# A nanobody interface with PTS sugar transporter subunit IIA

The target is PTS sugar transporter subunit IIA from Calditrichota.

Target sequence: MRLDDYLDASLIDMNLKDGTKFEVIEALLDRLVAAGKVQDRERALHDVIEREKYLSTGFENGLAVPHAKTEAVSEMAMAFGLNRKGIDFDSLDGKPTHFVFLLLSPMHTGGPHIQILALIARNFQKPEIVERFRKASSVEEVIELLKAFK

Starting nanobody, numbered sequentially rather than by an antibody scheme: QVQLQESGGGTVQPGGSLKLSCSAAPEGFDSDQMVGWFRQAPGQEREFVAGILLLFDLTYYADSVKGRFTISRDNAMNAVYLQMNSVKAEDTAVYYCAASGRYRRIREPSGYDYWGQGTQVTVSS

In silico complex, binder last:
């Protein structure tokens, strides 16, 4: 499974805005909407916000993976954002979030939904990967890093 | 009401192996839970050993055990295991299983709502 199959320049926000975790999720959702990946914006927003309220998706090392299964998409869709100042995602280690992957999947998506989230989280346990993301200055650098995820 | 029960403790030689189990009664673990193993030696505070986010099979380790211990779960979420390999005298402690329905402070005792009674592991030649 390759993350770069889901992300292109239109879905990568190198200057993700400051705000609450919910405002940041909405900003990334709007990139998916603009790219034609979301058929019902309000339904997608509701589903991902309710999922985040249920169990926080802020992991260690500045990573958050807000996600939902939703009727608002016909195939899996992902957006990524990098925020320099930090966002409060109620994270697993209590530290600010800088790297946000939004994932939306159709309601009947089985294992691939969890597999993508776990792949992202596993790679962000590697200090060298986290540091390279922190220093990334272009969409191309982010895409190259994602190609190497195992 | 969840009750955690550890098993598998005992005496093991330095360099040896031991497998601990944690079960959750009455119905096993919820897949949304995080589960941790902690240990406490006499005169010391309870310290983190390993943790797992069950849904993701995503694992975390204290530096002192990384490469030697493995946390895992069964597919039915009835048990969580701690495989202890290459044990050292410093691993002697009471080992506790802990669980929480919240993803916070995975490496800290304060992050966990439910605790087992503990099982003694003694590394002795």
């Amino acid at each position: 499974m390759r993350l770069d199959d889901y992300l292109d320049a239109s879905l990568i926000d190198m200057n993700l805005k400051d705000g609450t975790k919910f405002e940041v999720i909405e900003a990334l959702l709007d990139r998916l909407v603009a790219a034609g990946k979301v058929q019902d914006r309000e339904r997608a927003l509701h589903d991902v916000i309710e999922r985040e309220k249920y169990l926080s998706t802020g992991f260690e090392n500045g990573l958050a993976v807000p996600h939902a299964k939703t009727e608002a998409v016909s195939e899996m869709a992902m957006a990524f954002g990098l925020n320099r100042k930090g966002i409060d995602f109620d994270s697993l280690d209590g530290k600010p979030t800088h790297f946000v992957f939004l994932l939306l999947s159709p309601m009947h998506t089985g294992g691939p939904h969890i597999q993508i989230l776990a792949l992202i989280a596993r790679n962000f346990q590697k200090p060298e990967i986290v540091e390279r993301f922190r220093k990334a200055s272009s969409v191309e650098e982010v895409i190259e890093l994602l190609k190497a995820f195992k | 009401q969840v009750q955690l029960q550890e098993s598998g403790g005992g005496t093991v030689q330095p360099g040896g192996s031991l497998k601990l189990s944690c079960s959750a009664a009455p119905e096993g673990f919820d897949s949304d839970q995080m589960v941790g193993w902690f240990r406490q030696a006499p005169g010391q505070e309870r310290e983190f050993v390993a943790g797992i986010l069950l849904l993701f099979d995503l694992t975390y380790y204290a530096d002192s055990v990384k490469g030697r211990f493995t946390i895992s779960r069964d597919n039915a979420m009835n048990a969580v295991y701690l495989q202890m390999n290459s044990v050292k005298a410093e691993d002697t402690a009471v080992y506790y299983c802990a669980a929480s329905g919240r993803y916070r402070r995975i490496r800290e005792p304060s992050g966990y709502d439910y605790w087992g009674q503990g099982t003694q592991v003694t590394v002795s030649s």

All structures and binding outcomes described here are computed, not measured.

## CDR2 and its neighboring loops

Here the binder mutation p.Leu58Glu is examined. It greatly diminishes predicted binding relative to the starting design, which serves as the template. Leu58, in CDR2, rests against target Phe59, Ala121 and Arg122, whereas the mutant cannot be placed reliably. A carboxylate is probably costly to bury here, even beside an arginine.

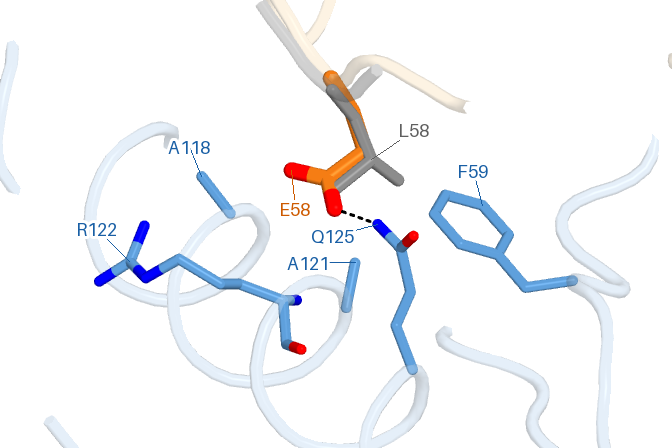
The p.Leu58Glu site with target Phe59, Ala121 and Arg122, showing the old side chain in gray, the new in orange and target residues in blue. Here and below, any dashes link polar atoms that lie close in one sampled model; a bond that most other predictions lack is treated as absent in the text.

Compared with the template, the binder carrying p.Tyr60Arg shows a large loss of predicted affinity. The CDR2 tyrosine lies against target Glu60. Arginine might seem a natural partner for that acid, but no dependable complex emerges, suggesting that the ring matters more than charge pairing.

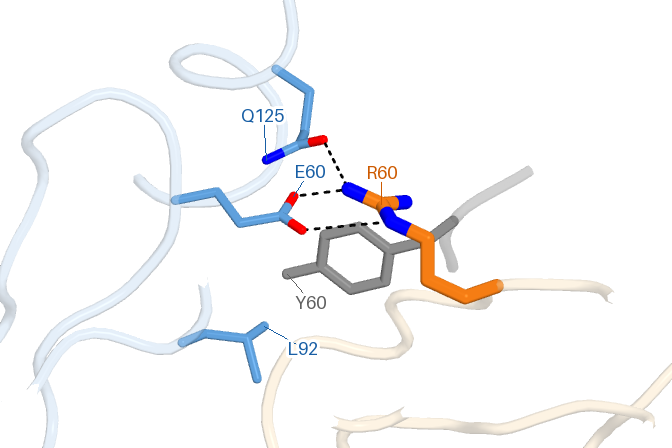
The p.Tyr60Arg site with target Glu60, Leu92 and Gln125.

The p.Phe56Pro + p.Leu58Phe + p.Arg105Pro mutant is predicted to engage the target far less strongly than the template. Its position is uncertain. Originally, binder Phe56 touches target Phe59, Ile114 and Leu117, and Arg105 in CDR3 shares a backbone hydrogen bond with target Leu92. Proline restricts the backbone and lacks an amide hydrogen, while phenylalanine may crowd position 58; any of these could be responsible.

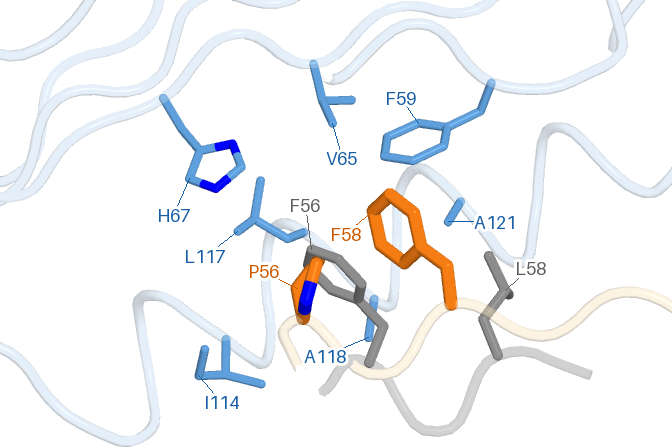
The p.Leu58Phe and p.Phe56Pro sites with target Phe59, Ile114, Leu117 and Ala121.

Next comes p.Ser31Leu + p.Gly101Ser + p.Glu108Lys, which sharply reduces predicted binding. Binder positions 31 and 108 make no lasting target contact, and 101 only grazes target Leu55, before and after. Elsewhere, binder Asp32 loses target Leu55 and binder Tyr103 loses target Leu92, hinting at an indirect effect on loop shape.

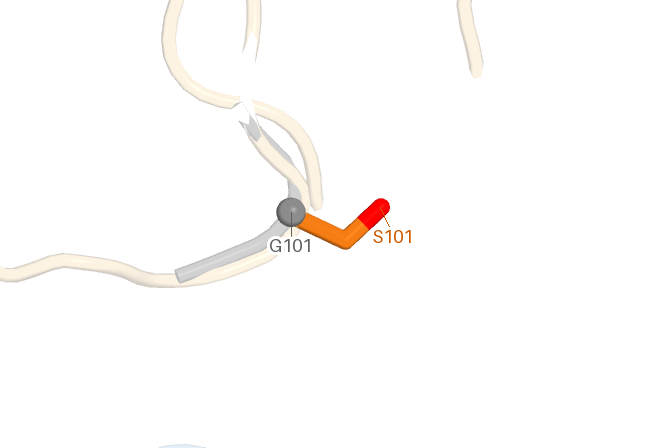
The p.Gly101Ser site, with no target residue close enough to be drawn.

Against the template, p.Leu58Asn brings a steep fall in computed affinity. Leucine's contacts with target Phe59, Ala121 and Arg122 give way to an unresolved binding mode. Asparagine is neutral and close to leucine in size, so polarity, rather than charge alone, seems poorly tolerated.

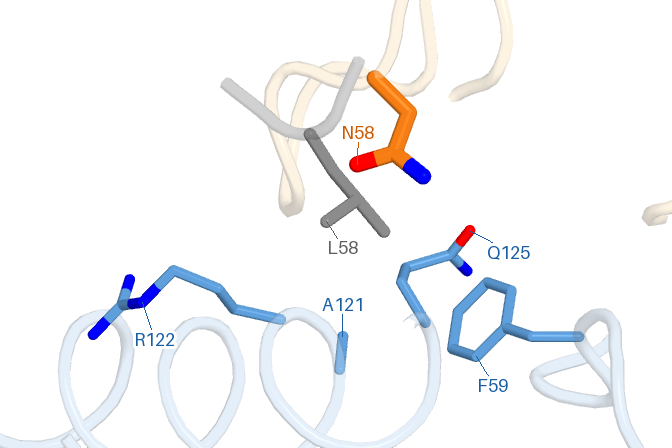
The p.Leu58Asn site with target Phe59, Ala121 and Arg122.

The p.Leu55Phe + p.Tyr60Val + p.Gly101Pro mutant is expected to bind much more weakly than the template. It has no trustworthy placement. The mutations enlarge the binder residue touching target Ile114, remove the ring beside target Glu60 and stiffen CDR3, and their effects cannot be separated.

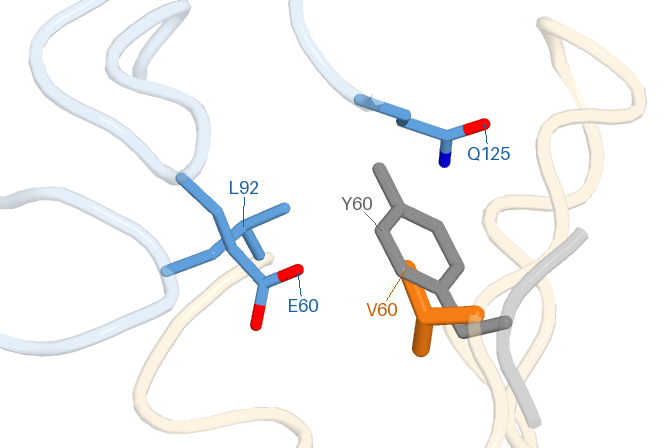
The p.Tyr60Val site with target Glu60, Leu92 and Gln125.

## CDR3 and the target's loops

Consider p.Asp30Asn + p.Gly101Asp + p.Tyr103Arg. Predicted binding is enhanced, and this mutant becomes the template. Binder position 30 remains without a stable contact, and 101 still just brushes target Leu55. Where Tyr103 touched target Leu55, Phe59 and Leu92, arginine keeps only Leu55 and approaches the like charge of target Arg51. Binder Leu53 also loses target Leu92. These contacts do not explain the gain.

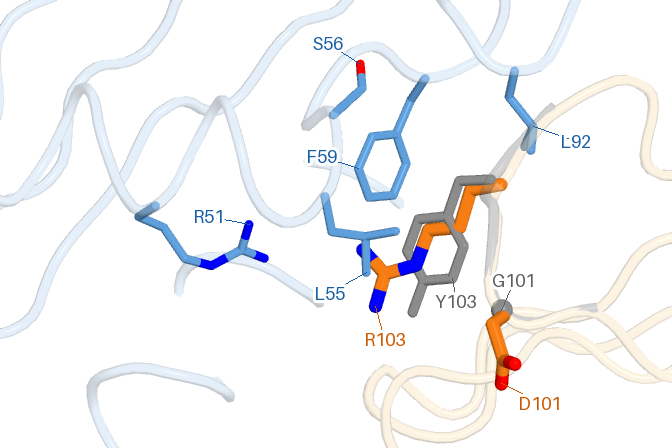
The p.Tyr103Arg and p.Gly101Asp sites with target Arg51, Leu55, Phe59 and Leu92.

Relative to this template, the binder carrying p.Arg104Ile + p.Arg105Lys + p.Arg107Lys shows a large drop in predicted affinity. No reliable complex is obtained. In the template, binder Arg104 skims target Asp90 and Leu92, Arg105 bonds to the target Leu92 backbone, and Arg107 forms a salt bridge with target Glu60. Lysine retains charge but not arginine's hydrogen-bonding geometry, although the isoleucine could equally be at fault.

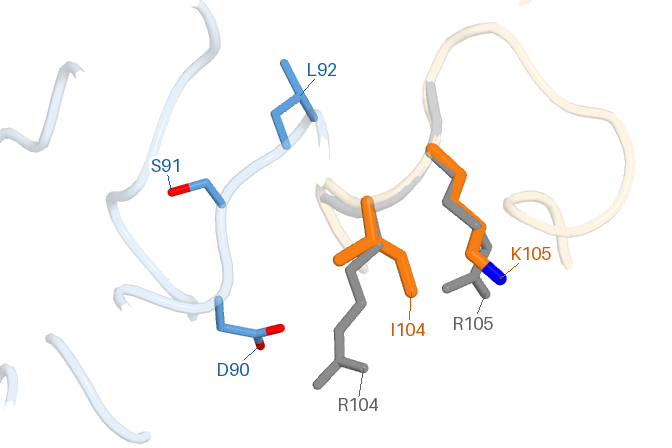
The p.Arg104Ile and p.Arg105Lys sites, laid onto the template's pose, with target Asp90, Ser91 and Leu92.

The p.Tyr60Lys + p.Asp101Ser + p.Arg105His mutant is modelled to engage the target far less strongly than the template. Its orientation is undetermined. It gives up a ring that now touches both Glu60 and Leu92 of the target, and alters two CDR3 residues, one bonded to the target Leu92 backbone. The result echoes p.Tyr60Arg without isolating the lysine.

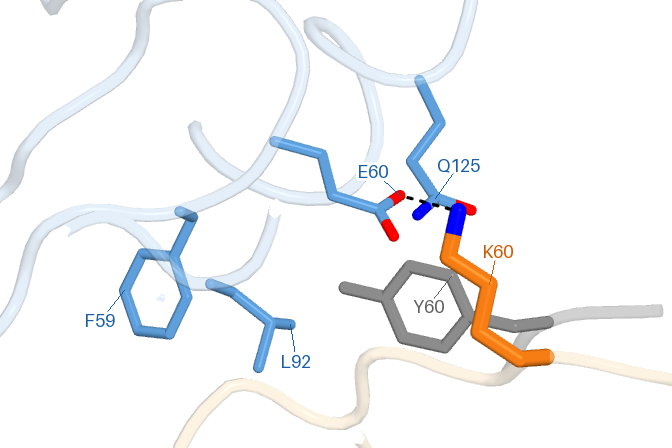
The p.Tyr60Lys site with target Phe59, Glu60 and Leu92.

## The surface around target Phe59

The combination p.Phe56Tyr + p.Arg103Tyr improves predicted binding and is adopted as the template. Binder Tyr56 keeps the ring contacts with target Phe59, Ile114 and Leu117, loses Ala118, and adds hydrogen bonds to target Arg51 and His67. Tyrosine plausibly suits a nonpolar patch with polar partners at its edge. Restoring binder Tyr103 retains the target Leu55 contact and removes the positive charge near Arg51, so either mutation may contribute. Meanwhile, binder Leu53 regains target Leu92 and binder Leu58 loses target Gln125.

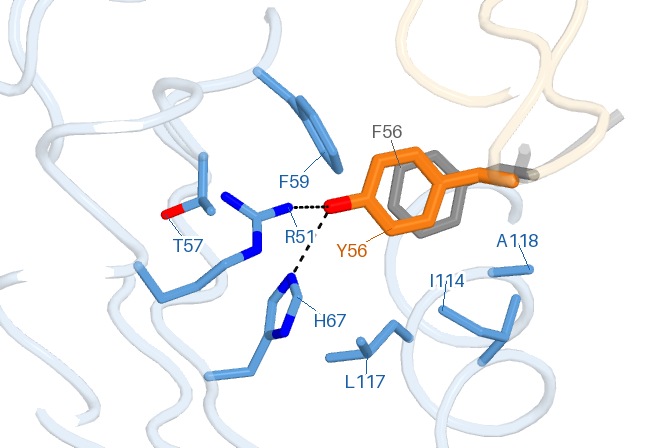
The p.Phe56Tyr site with target Arg51, Phe59, His67, Ile114 and Leu117.

In comparison to the template, p.Tyr60Ile + p.Ile106Thr + p.Arg107His causes a severe loss of predicted affinity. The mutant cannot be positioned with confidence. Binder Tyr60 and Ile106 both contact target Leu92, while Tyr60 and Arg107 both meet target Glu60. Reduced nonpolar cover and a weakened salt bridge are both plausible causes.

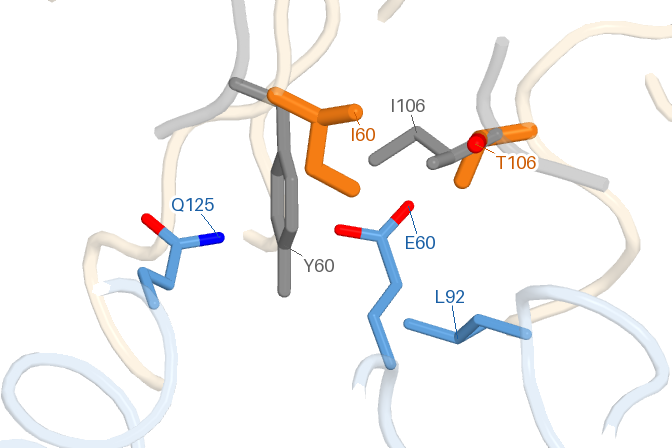
The p.Tyr60Ile and p.Ile106Thr sites with target Glu60, Leu92 and Gln125.

The p.Leu55Ile mutant is predicted to bind less strongly than the template. Either side chain touches target Ile114, and binder Tyr103 even gains target Phe59 and Leu92. The contacts leave the decline unexplained, though branching next to the backbone may suit this CDR2 position less well.

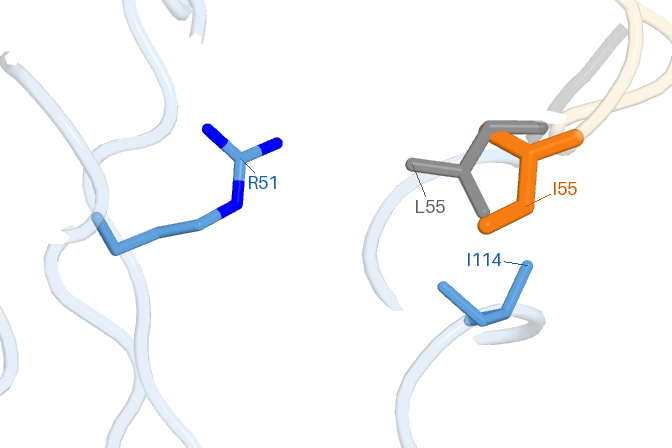
The p.Leu55Ile site with target Arg51 and Ile114.

With p.Tyr60Phe, computed binding is enhanced, and the mutation is carried into the template. Phenylalanine keeps tyrosine's contacts with target Glu60 and Leu92, suggesting that the ring is useful and the hydroxyl dispensable. Binder Tyr103 gains target Phe59 and Leu92, but it also did so with p.Leu55Ile, so this alone cannot explain the improvement.

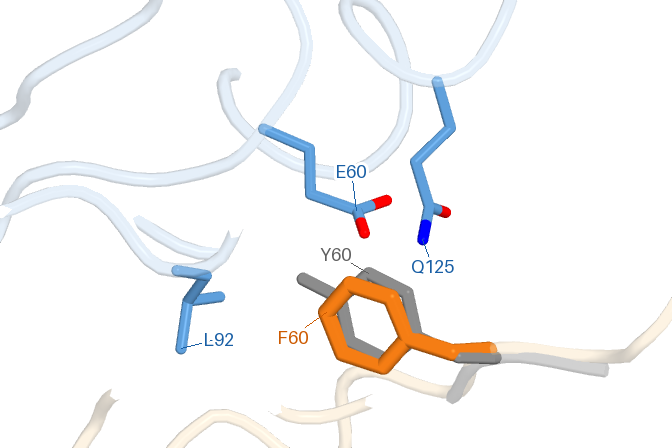
The p.Tyr60Phe site with target Glu60, Leu92 and Gln125.

Beside the template, the binder carrying p.Tyr56His shows a large loss of expected affinity. Histidine keeps only target Phe59, giving up Ile114, Leu117 and the hydrogen bonds to Arg51 and His67. Binder Leu55, Leu58 and Tyr103 lose target Ile114, Arg122 and Phe59, respectively. The smaller, more polar ring probably fills the site less well than either phenylalanine or tyrosine.

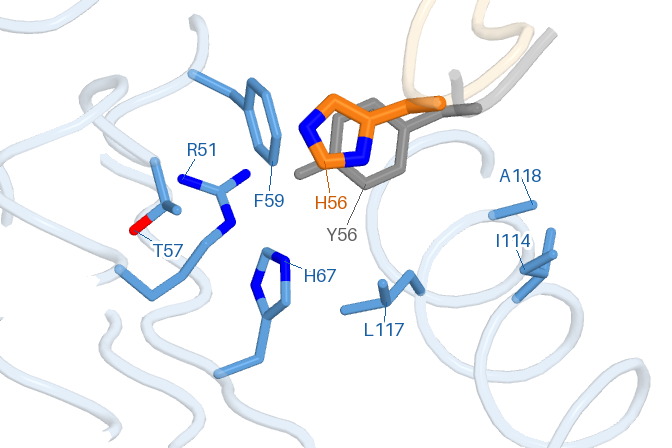
The p.Tyr56His site with target Arg51, Phe59, His67, Ile114 and Leu117.

## The edge at target Tyr54 and Leu55

The p.Tyr103Val mutant is predicted to engage the target much less strongly than the template. Valine retains target Leu55 and Leu92 but misses Phe59. Binder Asp32 also loses target Leu55, and binder Tyr56 loses target His67 and Ile114. Since arginine was tolerated here in combination, side-chain reach may matter more than aromaticity.

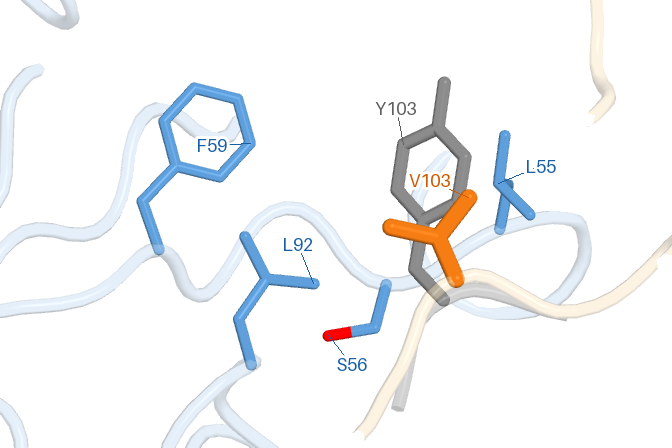
The p.Tyr103Val site with target Leu55, Phe59 and Leu92.

Here p.Asp32Gly, in CDR1, is examined. Predicted binding is greatly diminished. Aspartate hydrogen-bonds to target Tyr54 and rests against both Tyr54 and Leu55, whereas glycine hardly reaches Leu55. Binder Tyr56 trades its hydrogen bond to target His67 for simple contact and loses Ile114, while binder Tyr103 loses target Phe59. Asp32 therefore seems to steady the wider interface.

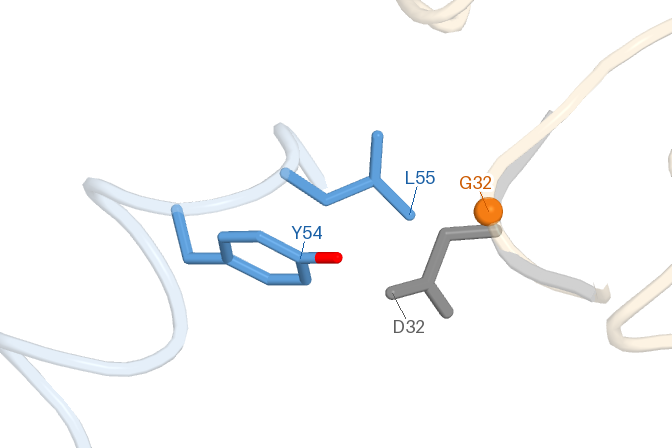
The p.Asp32Gly site with target Tyr54 and Leu55.

## What the target asks of a binder

The best design carries p.Asp30Asn + p.Phe56Tyr + p.Tyr60Phe + p.Gly101Asp. Its interface is confidently modelled, and its predicted binding is far better than that of the starting nanobody.

Its sequence: QVQLQESGGGTVQPGGSLKLSCSAAPEGFNSDQMVGWFRQAPGQEREFVAGILLLYDLTFYADSVKGRFTISRDNAMNAVYLQMNSVKAEDTAVYYCAASDRYRRIREPSGYDYWGQGTQVTVSS

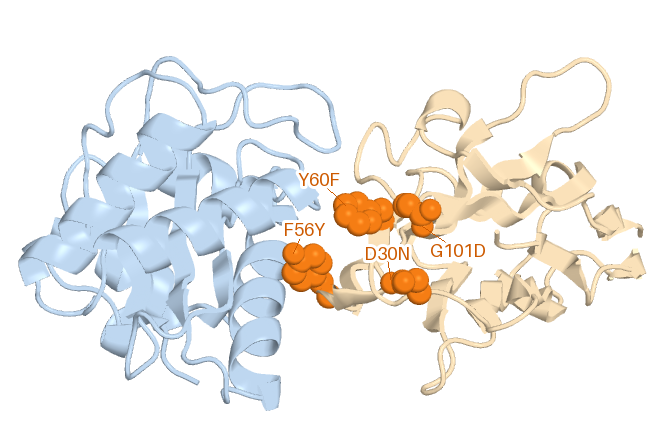
The final complex, with the target in pale blue, the binder in pale orange and side chains that differ from the start as orange spheres.

The predictions favor a largely nonpolar CDR2 over target Phe59 and the helix bearing Ile114, Leu117 and Ala121. The binder does best with leucine at 55 and 58, phenylalanine at 60, and tyrosine at 56, where a hydroxyl can reach target Arg51 and His67. Around this core, the models favor binder Asp32 against target Tyr54 and a long side chain such as tyrosine at 103. They also retain backbone bonds from binder Thr59 to target Gln125 and from binder Arg105 and Ile106 to target Leu92, along with the salt bridge from binder Arg107 to target Glu60, though none is tested alone.

The predictions disfavor polar residues at binder position 58, arginine at 60, histidine at 56, isoleucine at 55, valine at 103 and glycine at 32. Combinations that remove the ring at 60 or alter binder residues 104 to 107 also fare poorly in the models.